Fitting a nanobody to the ribosome maturation factor RimM

This site on RimM, from Bacteroidota, poses a mixed chemical problem. Leucines, prolines, an isoleucine and a tyrosine offer oily surface, while glutamates and glutamines lie close by. A binder has to cover the first group without stranding the polar atoms of the second. Nothing here is measured in a lab, and every structure and outcome is computed.

The target sequence is MRKEECYQLGTIQKPHGLRGEVAVFLDVDDPSLYTELESVFVDQGGQLIPFFIEGVNVQAQKAIFKFEEVDSVEAAGSLTGRELYLPLAALPPLEGNAFYYHEIIGFRLVDVTSGEVGTISEVISGQQDLLVADRAGIEILVPLHDELIVRLDREKQELHMQLPEGLLDIYLEA

The starting nanobody is DVQLVESGGGLVQPGGSLRLSCAASESIFSNDPMAWYRQGPGEQRELVAVIYNPDITKYADSVKGRFTISRDNAKNMVYLLMSNLRPEDTAVYYCNRFGLDPWGQGTQVTVSS

Structure prediction before any mutation:
Amino acid sequence: MRKEECYQLGTIQKPHGLRGEVAVFLDVDDPSLYTELESVFVDQGGQLIPFFIEGVNVQAQKAIFKFEEVDSVEAAGSLTGRELYLPLAALPPLEGNAFYYHEIIGFRLVDVTSGEVGTISEVISGQQDLLVADRAGIEILVPLHDELIVRLDREKQELHMQLPEGLLDIYLEA
Amino acid sequence: DVQLVESGGGLVQPGGSLRLSCAASESIFSNDPMAWYRQGPGEQRELVAVIYNPDITKYADSVKGRFTISRDNAKNMVYLLMSNLRPEDTAVYYCNRFGLDPWGQGTQVTVSS
Repeated sequence: MRKEECYQLGTIQKPHGLRGEVAVFLDVDDPSLYTELESVFVDQGGQLIPFFIEGVNVQAQKAIFKFEEVDSVEAAGSLTGRELYLPLAALPPLEGNAFYYHEIIGFRLVDVTSGEVGTISEVISGQQDLLVADRAGIEILVPLHDELIVRLDREKQELHMQLPEGLLDIYLEA
Repeated sequence: DVQLVESGGGLVQPGGSLRLSCAASESIFSNDPMAWYRQGPGEQRELVAVIYNPDITKYADSVKGRFTISRDNAKNMVYLLMSNLRPEDTAVYYCNRFGLDPWGQGTQVTVSS
């Protein structure tokens, strides 16, 4: 499993108890969605290794995990500091205009006034996230603002936005 | 509650220069993309320049090489330095957050002999 196909769930902080449990910080928006996990990937030297879960107990942003075949405080200690990952496909589905950034890569960006802008190739993270739409090799930057989003059409794979009139012209004219 | 106040407009002869300023009532624009628009009499509002983050700017072809958009995030200010002005640059100039409400009243620039 490649890291690009996964998202970080959290980080193992320390052993818990004497029988191989670990304390984990869950670095996610809603930890309550992870109370019944059956497996998780553990980053080990840049490689994601599947670990199967015997039990998990979530309290707020912290959880106690018991992994199969991790049965001592020494084995749990060897996991301290390692990052936990899940496949992107395991993210809870979102509805309406709410979406994960990876979900819209490859979608068409459509301006309600001027029509198709291009294909969304990237989201640049920053203090203000930007969409990159590729139009015949030209990269058009659009702020990813909720107020600019009109609707997300998952069936057509289209993100509809209200963009400033003339934005395409600034990018397309010589 | 955000207000945008444009200033620095005036009457100038062709070939002259002006520096327009845009102040926001709040510091919400520290990282937001900002733009200058202009609107001549009886015309539609035209996008003139965009600044996404301090490092990325784009301009309409009609002003490229003559206008420079910049920002000072510490002062919550956006600027448009206009040089080599032409009669066709005559318009009310507005700064704005990428087409979103609110809009200010604008500042008049008149280029005439």

Numbering runs sequentially along each chain, without an antibody scheme, so any residue numbered above 113 is the target's. Each mutant is made from and compared with the working design, the best so far.

The binder's Tyr52, in CDR2, lies against the target's Leu130, Leu141 and Tyr171, and hydrogen-bonds to Tyr171 and the Leu141 backbone. Should Y52T be expected to bind worse? Yes, far worse, and no reliable complex emerges. Threonine keeps a hydroxyl but is probably too short to reach those partners.

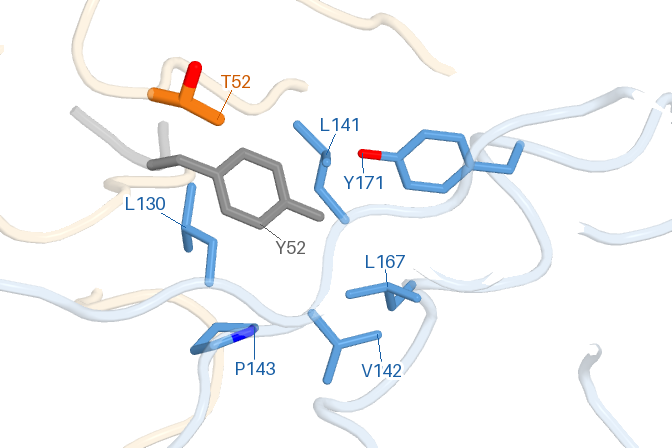
Y52T is shown near Leu130, Leu141 and Tyr171, with the old side chain gray, the new one orange and target residues blue. In every panel, a dashed line is a polar contact in that particular model; some don't hold up in repeat predictions, and the text doesn't count them.

Phe98, in CDR3, rests on the target's Pro143, Pro164 and Leu167. If the binder carried F98W, would predicted binding strengthen? No, it stays about the same, and the swap is dropped. Tryptophan keeps both prolines and trades Leu167 for His145 and Leu148. Elsewhere, the binder's Tyr37 and Arg45 engage Glu165 while Leu100 loses Leu148, so gains and losses may cancel.

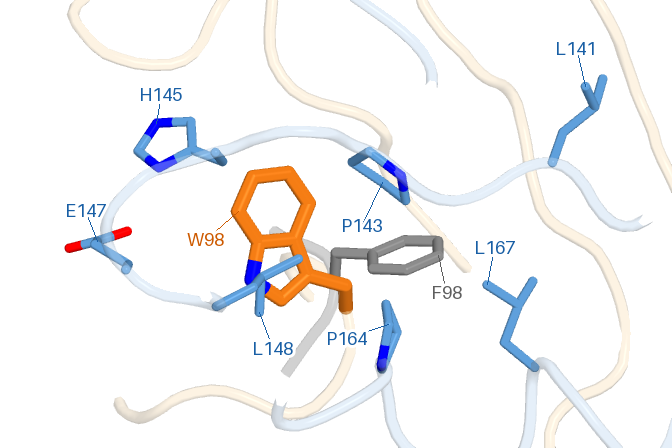
F98W is shown with the target's Pro143, His145, Leu148, Pro164 and Leu167.

Y52S puts serine in place of the ring that covers Leu130 and Leu141. Is predicted binding better, or not? It is much worse, with no dependable pose. So small a side chain likely leaves the leucines uncovered.

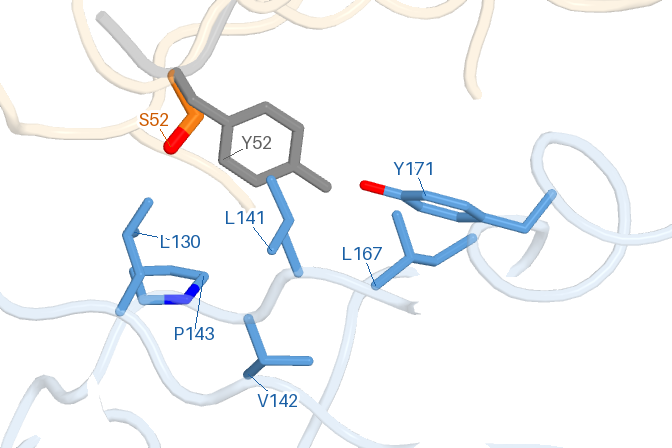
Y52S, laid onto the earlier pose, is shown with the target's Leu130, Leu141 and Tyr171.

Y52W exchanges that same hydrogen-bonding ring for a larger one. How would you characterise its predicted binding? It is severely impaired, and the model cannot place the binder with confidence. Aromatic character alone seems insufficient, perhaps because tryptophan has a different outline and lacks the hydroxyl.

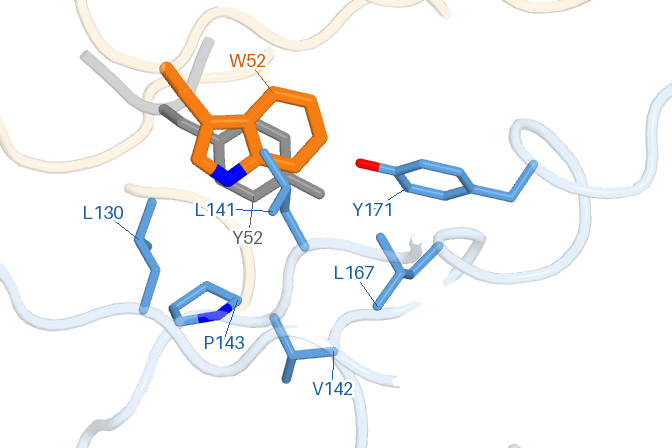
Y52W is shown with the target's Leu130, Leu141 and Tyr171.

Arg97, in CDR3, forms a salt bridge with the target's Glu147. Should R97T be expected to bind worse? Yes, by a wide margin, and its placement is uncertain. Short, neutral threonine cannot make that charge pair, which probably explains the loss.

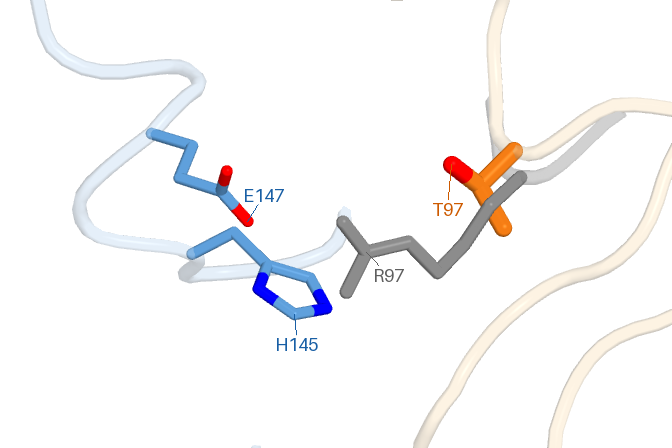
R97T, laid onto the earlier pose, is shown with the target's His145 and Glu147.

F98E puts an acid where phenylalanine meets two prolines and Leu167. Would it strengthen the modelled binding? No, binding weakens sharply and no credible complex forms. Burying a carboxylate among hydrocarbons likely costs it water without offering a partner in return.

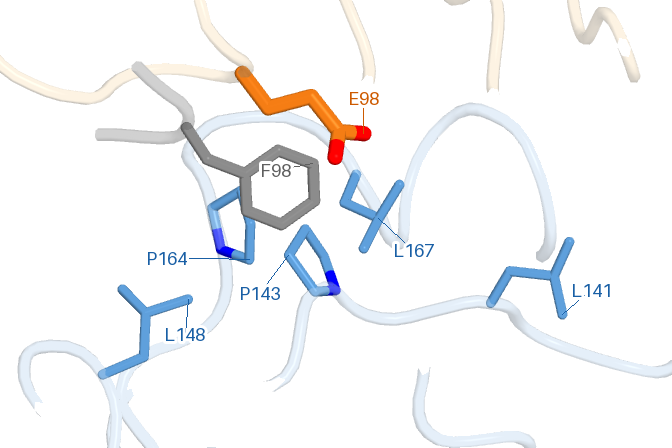
F98E is shown with the target's Pro143, Pro164 and Leu167.

Pro33, in CDR1, sits against the target's Gln128 and Pro143. Is predicted binding better after P33K, or not? It is far worse, leaving no trustworthy pose. A long, charged lysine may be hard to fit where a compact nonpolar residue sat.

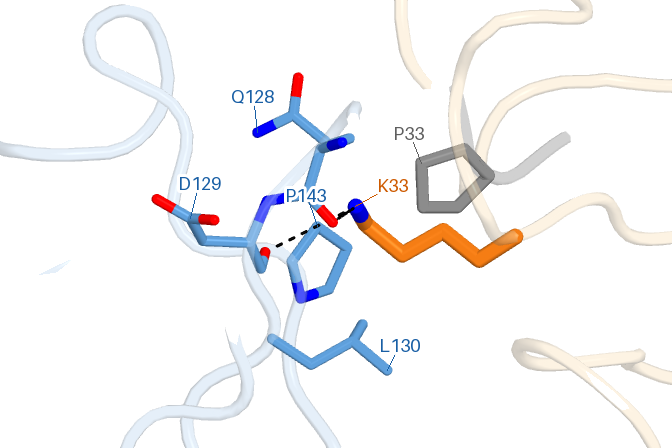
P33K is shown with the target's Gln128 and Pro143.

Y52K replaces the tyrosine on Leu130, Leu141 and Tyr171 with a flexible, charged chain. What is the predicted effect? Binding is greatly impaired and the docking is unresolved. Lysine has reach, but its charge presumably sits badly beside the leucines.

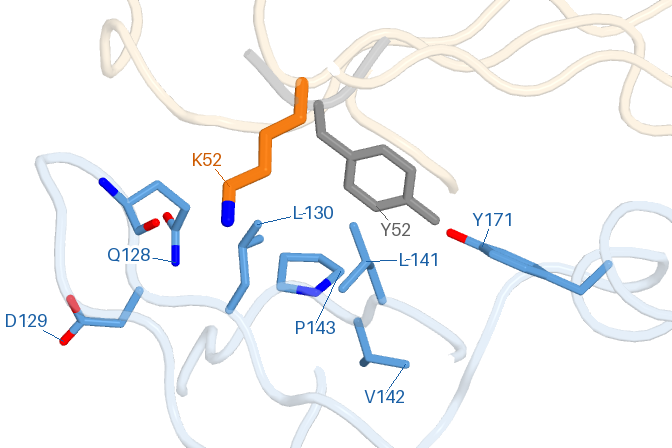
Y52K, laid onto the earlier pose, is shown with the target's Leu130, Leu141 and Tyr171.

Y52I offers those same neighbours a purely hydrophobic side chain. Should we expect worse binding? Yes, much worse, without a convincing pose. Isoleucine suits leucines chemically, but it is shorter than tyrosine and cannot supply its hydrogen bonds, and either shortfall could matter.

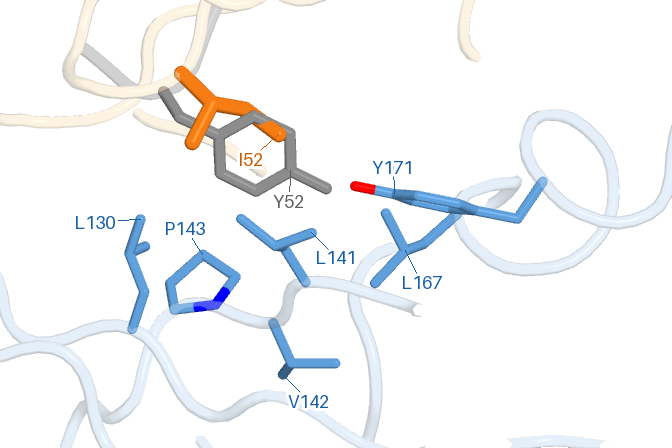
Y52I is shown with the target's Leu130, Leu141 and Tyr171.

One mutant combines P33R, Y59V, R97Q and G99D. Pro33 contacts Gln128 and Pro143, Arg97 pairs with Glu147, and Tyr59 (CDR2) and Gly99 (CDR3) only graze Ile170 and Pro164, respectively. Would predicted binding get stronger? No, it falls steeply, and no reliable arrangement appears. Charge at 33 and the loss of Arg97 echo earlier setbacks, though no single swap can be blamed.

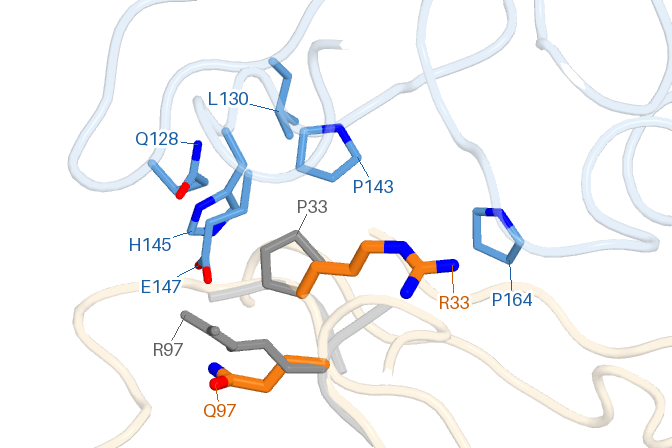
P33R and R97Q, laid onto the earlier pose, are shown with the target's Gln128, Pro143 and Glu147.

Another combines V50N, Y52R, K58E and L100N. In CDR2, Val50 brushes Ile170, Tyr52 holds the leucines and Tyr171, and Lys58 lies on Ile170 and Tyr171. Leu100, in CDR3, touches Glu147 and Leu148. Is predicted binding better, or not? It is far worse, with the pose in doubt. Losing Tyr52 could suffice, but the swaps are not separated here.

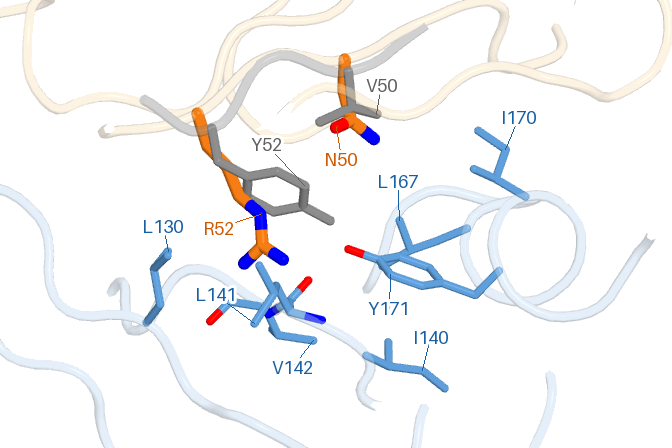
Y52R and V50N, laid onto the earlier pose, are shown with the target's Leu130, Leu141, Ile170 and Tyr171.

Tyr59 only skims the target's Ile170. How would you characterise predicted binding after Y59M? It improves, and this mutant becomes the working design. Methionine touches Ile170 just as lightly, so the contacts do not explain the gain.

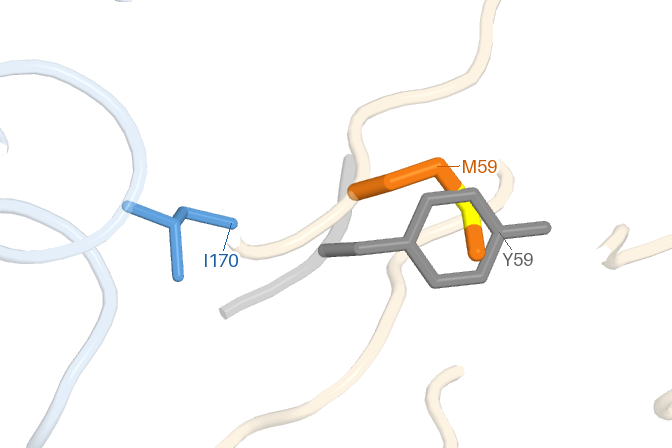
Y59M is shown with the target's Ile170.

F98L shrinks the side chain lying on Pro143, Pro164 and Leu167. Should it be expected to bind worse? No, it should bind better, and it joins Y59M in the working design. Leucine keeps both prolines and gives up Leu167, while the binder's Tyr37 gains contact with Glu165. A smaller nonpolar residue may let the surfaces settle together more comfortably.

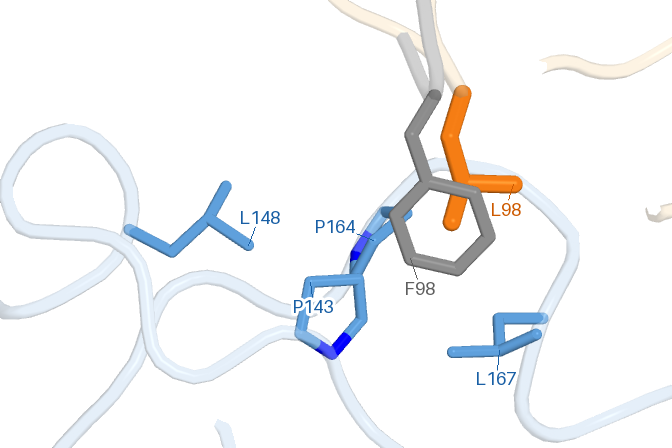
F98L is shown with the target's Pro143, Pro164 and Leu167.

Ile56, in CDR2, now makes only glancing contact with Leu130 and Leu141. Would I56L strengthen predicted binding? No, it stays about level, so isoleucine remains. Leucine sits more firmly on Leu141, but these two similar side chains appear interchangeable here.

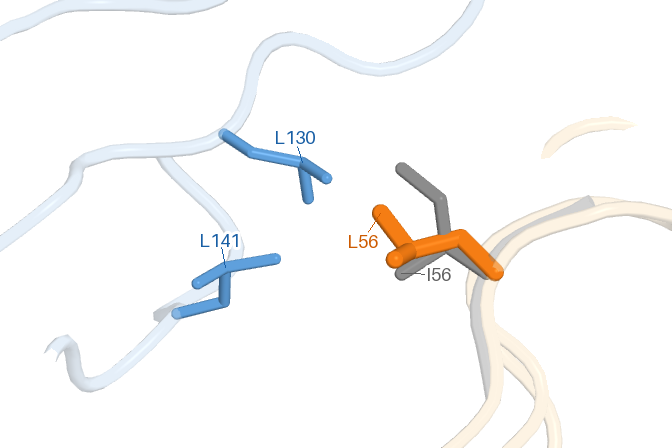
I56L is shown with the target's Leu130 and Leu141.

In the current working design, Tyr52 lies on Leu130, Leu141 and Pro143 and keeps both hydrogen bonds. Is predicted binding better after Y52I in this setting, or not? It is worse, though the drop is milder than before. Isoleucine retains only Pro143, and the binder's Leu98 loses Pro164 while Leu100 gains Leu148. The missing leucine contacts and hydrogen bonds at 52 likely account for the decline.

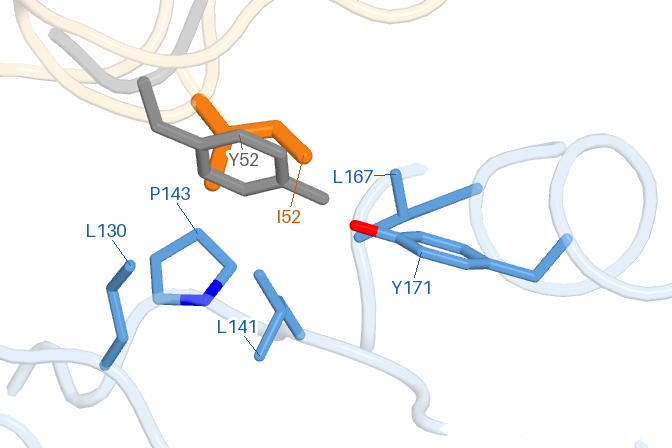
Y52I is shown with the target's Leu130, Leu141, Pro143 and Tyr171.

Now take N31G, Y52F, K58H and L98F together. Asn31, in CDR1, touches Gln127, Tyr52 packs and hydrogen-bonds as just described, Lys58 lies on Ile170 and Tyr171, and Leu98 meets both prolines. What is the predicted outcome? Binding is heavily impaired. Gly31 makes a backbone hydrogen bond to Gln127, His58 keeps lysine's neighbours, and Phe98 regains Leu167. The binder's Leu47 loses Leu167, and Leu100 gains Leu148. Phe52 preserves the packing but neither hydrogen bond, which makes the missing hydroxyl a suspect. The mutant also undoes the helpful F98L, however, so the cause is not isolated.

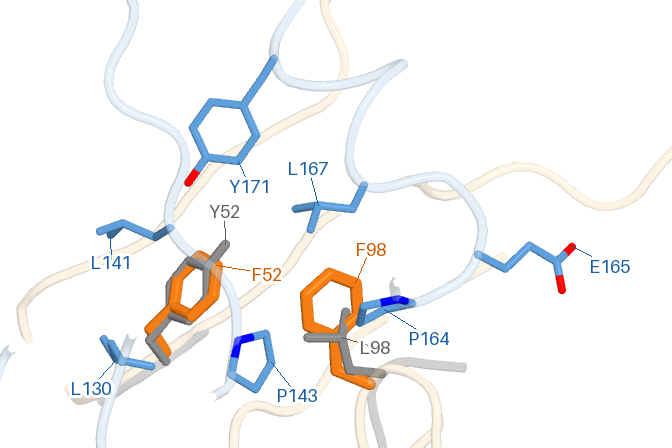
Y52F and L98F are shown with the target's Leu130, Leu141, Pro143, Pro164 and Tyr171.

Y52R alone replaces the tyrosine that bonds to Leu141 and Tyr171. Should we expect worse binding? Yes, far worse, and no firm pose is found. Arginine can donate hydrogen bonds, but its charge and shape probably suit this oily patch poorly.

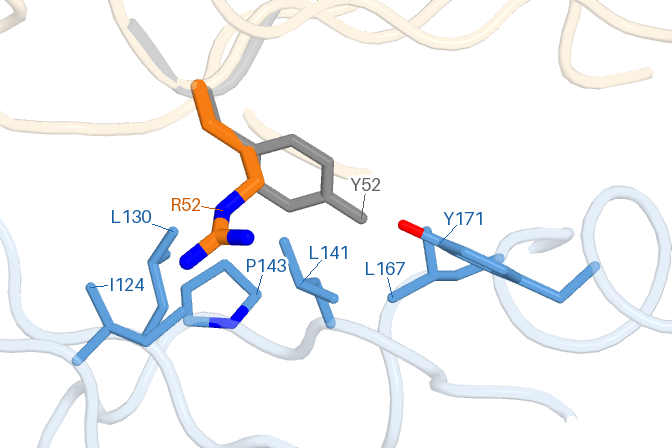
Y52R, laid onto the earlier pose, is shown with the target's Leu130, Leu141 and Tyr171.

Consider N31G, D32N, P33V and T57I together. In CDR1, Asn31 touches Gln127, Asp32 grazes His145, and Pro33 rests on Gln128 and Pro143. Thr57, in CDR2, has no lasting target contact. Would predicted binding get stronger? Yes, and all four swaps are kept. Val33 holds proline's contacts, Gly31 lightly touches Gln127 and Gln128, Asn32 brushes Gln128 and His145, and Ile57 still makes no stable contact. CDR1 may sit more easily, but the contacts reveal no clear cause and no one swap earns the credit.

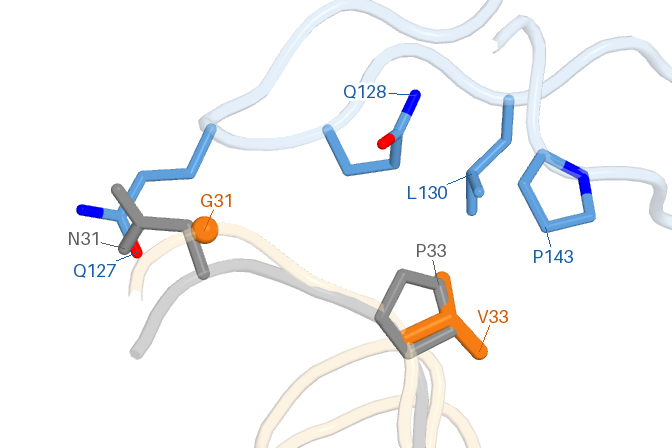
P33V and N31G are shown with the target's Gln127, Gln128 and Pro143.

The best design thus carries N31G, D32N, P33V, T57I, Y59M and F98L. It has a confidently modelled interface and is predicted to bind far better than the starting nanobody.

Its sequence is DVQLVESGGGLVQPGGSLRLSCAASESIFSGNVMAWYRQGPGEQRELVAVIYNPDIIKMADSVKGRFTISRDNAKNMVYLLMSNLRPEDTAVYYCNRLGLDPWGQGTQVTVSS

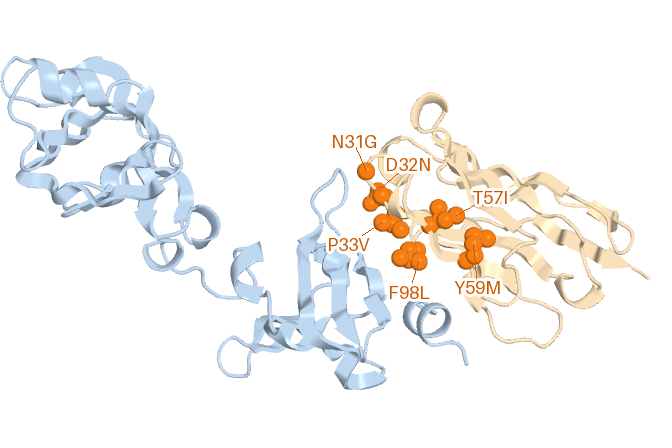
The whole final complex is shown with the target pale blue, the binder pale orange and the changed side chains as orange spheres.

The predictions favor tyrosine at binder position 52, where a ring covers the target's Leu130 and Leu141 and hydrogen bonds reach the Leu141 backbone and Tyr171. They favor arginine at 97, paired with Glu147. Position 98 does best with a nonpolar side chain on Pro143 and Pro164, leucine ahead of the aromatics, and position 33 with a compact nonpolar one against Gln128 and Pro143. Methionine is preferred to tyrosine at 59 for unclear reasons, and 56 accepts isoleucine or leucine.

Around this core, the binder's Lys58 lies on Ile170 and Tyr171, and framework Leu47 covers Gly166, Leu167 and Ile170. Framework Tyr37 and Arg45 engage Glu165, and Asp61 meets Glu173 despite their like charges. None of these positions is varied alone, so their needs are less certain. The predictions argue against replacing Tyr52, giving up the Arg97 salt bridge, or putting a long basic side chain at 33 or an acid at 98.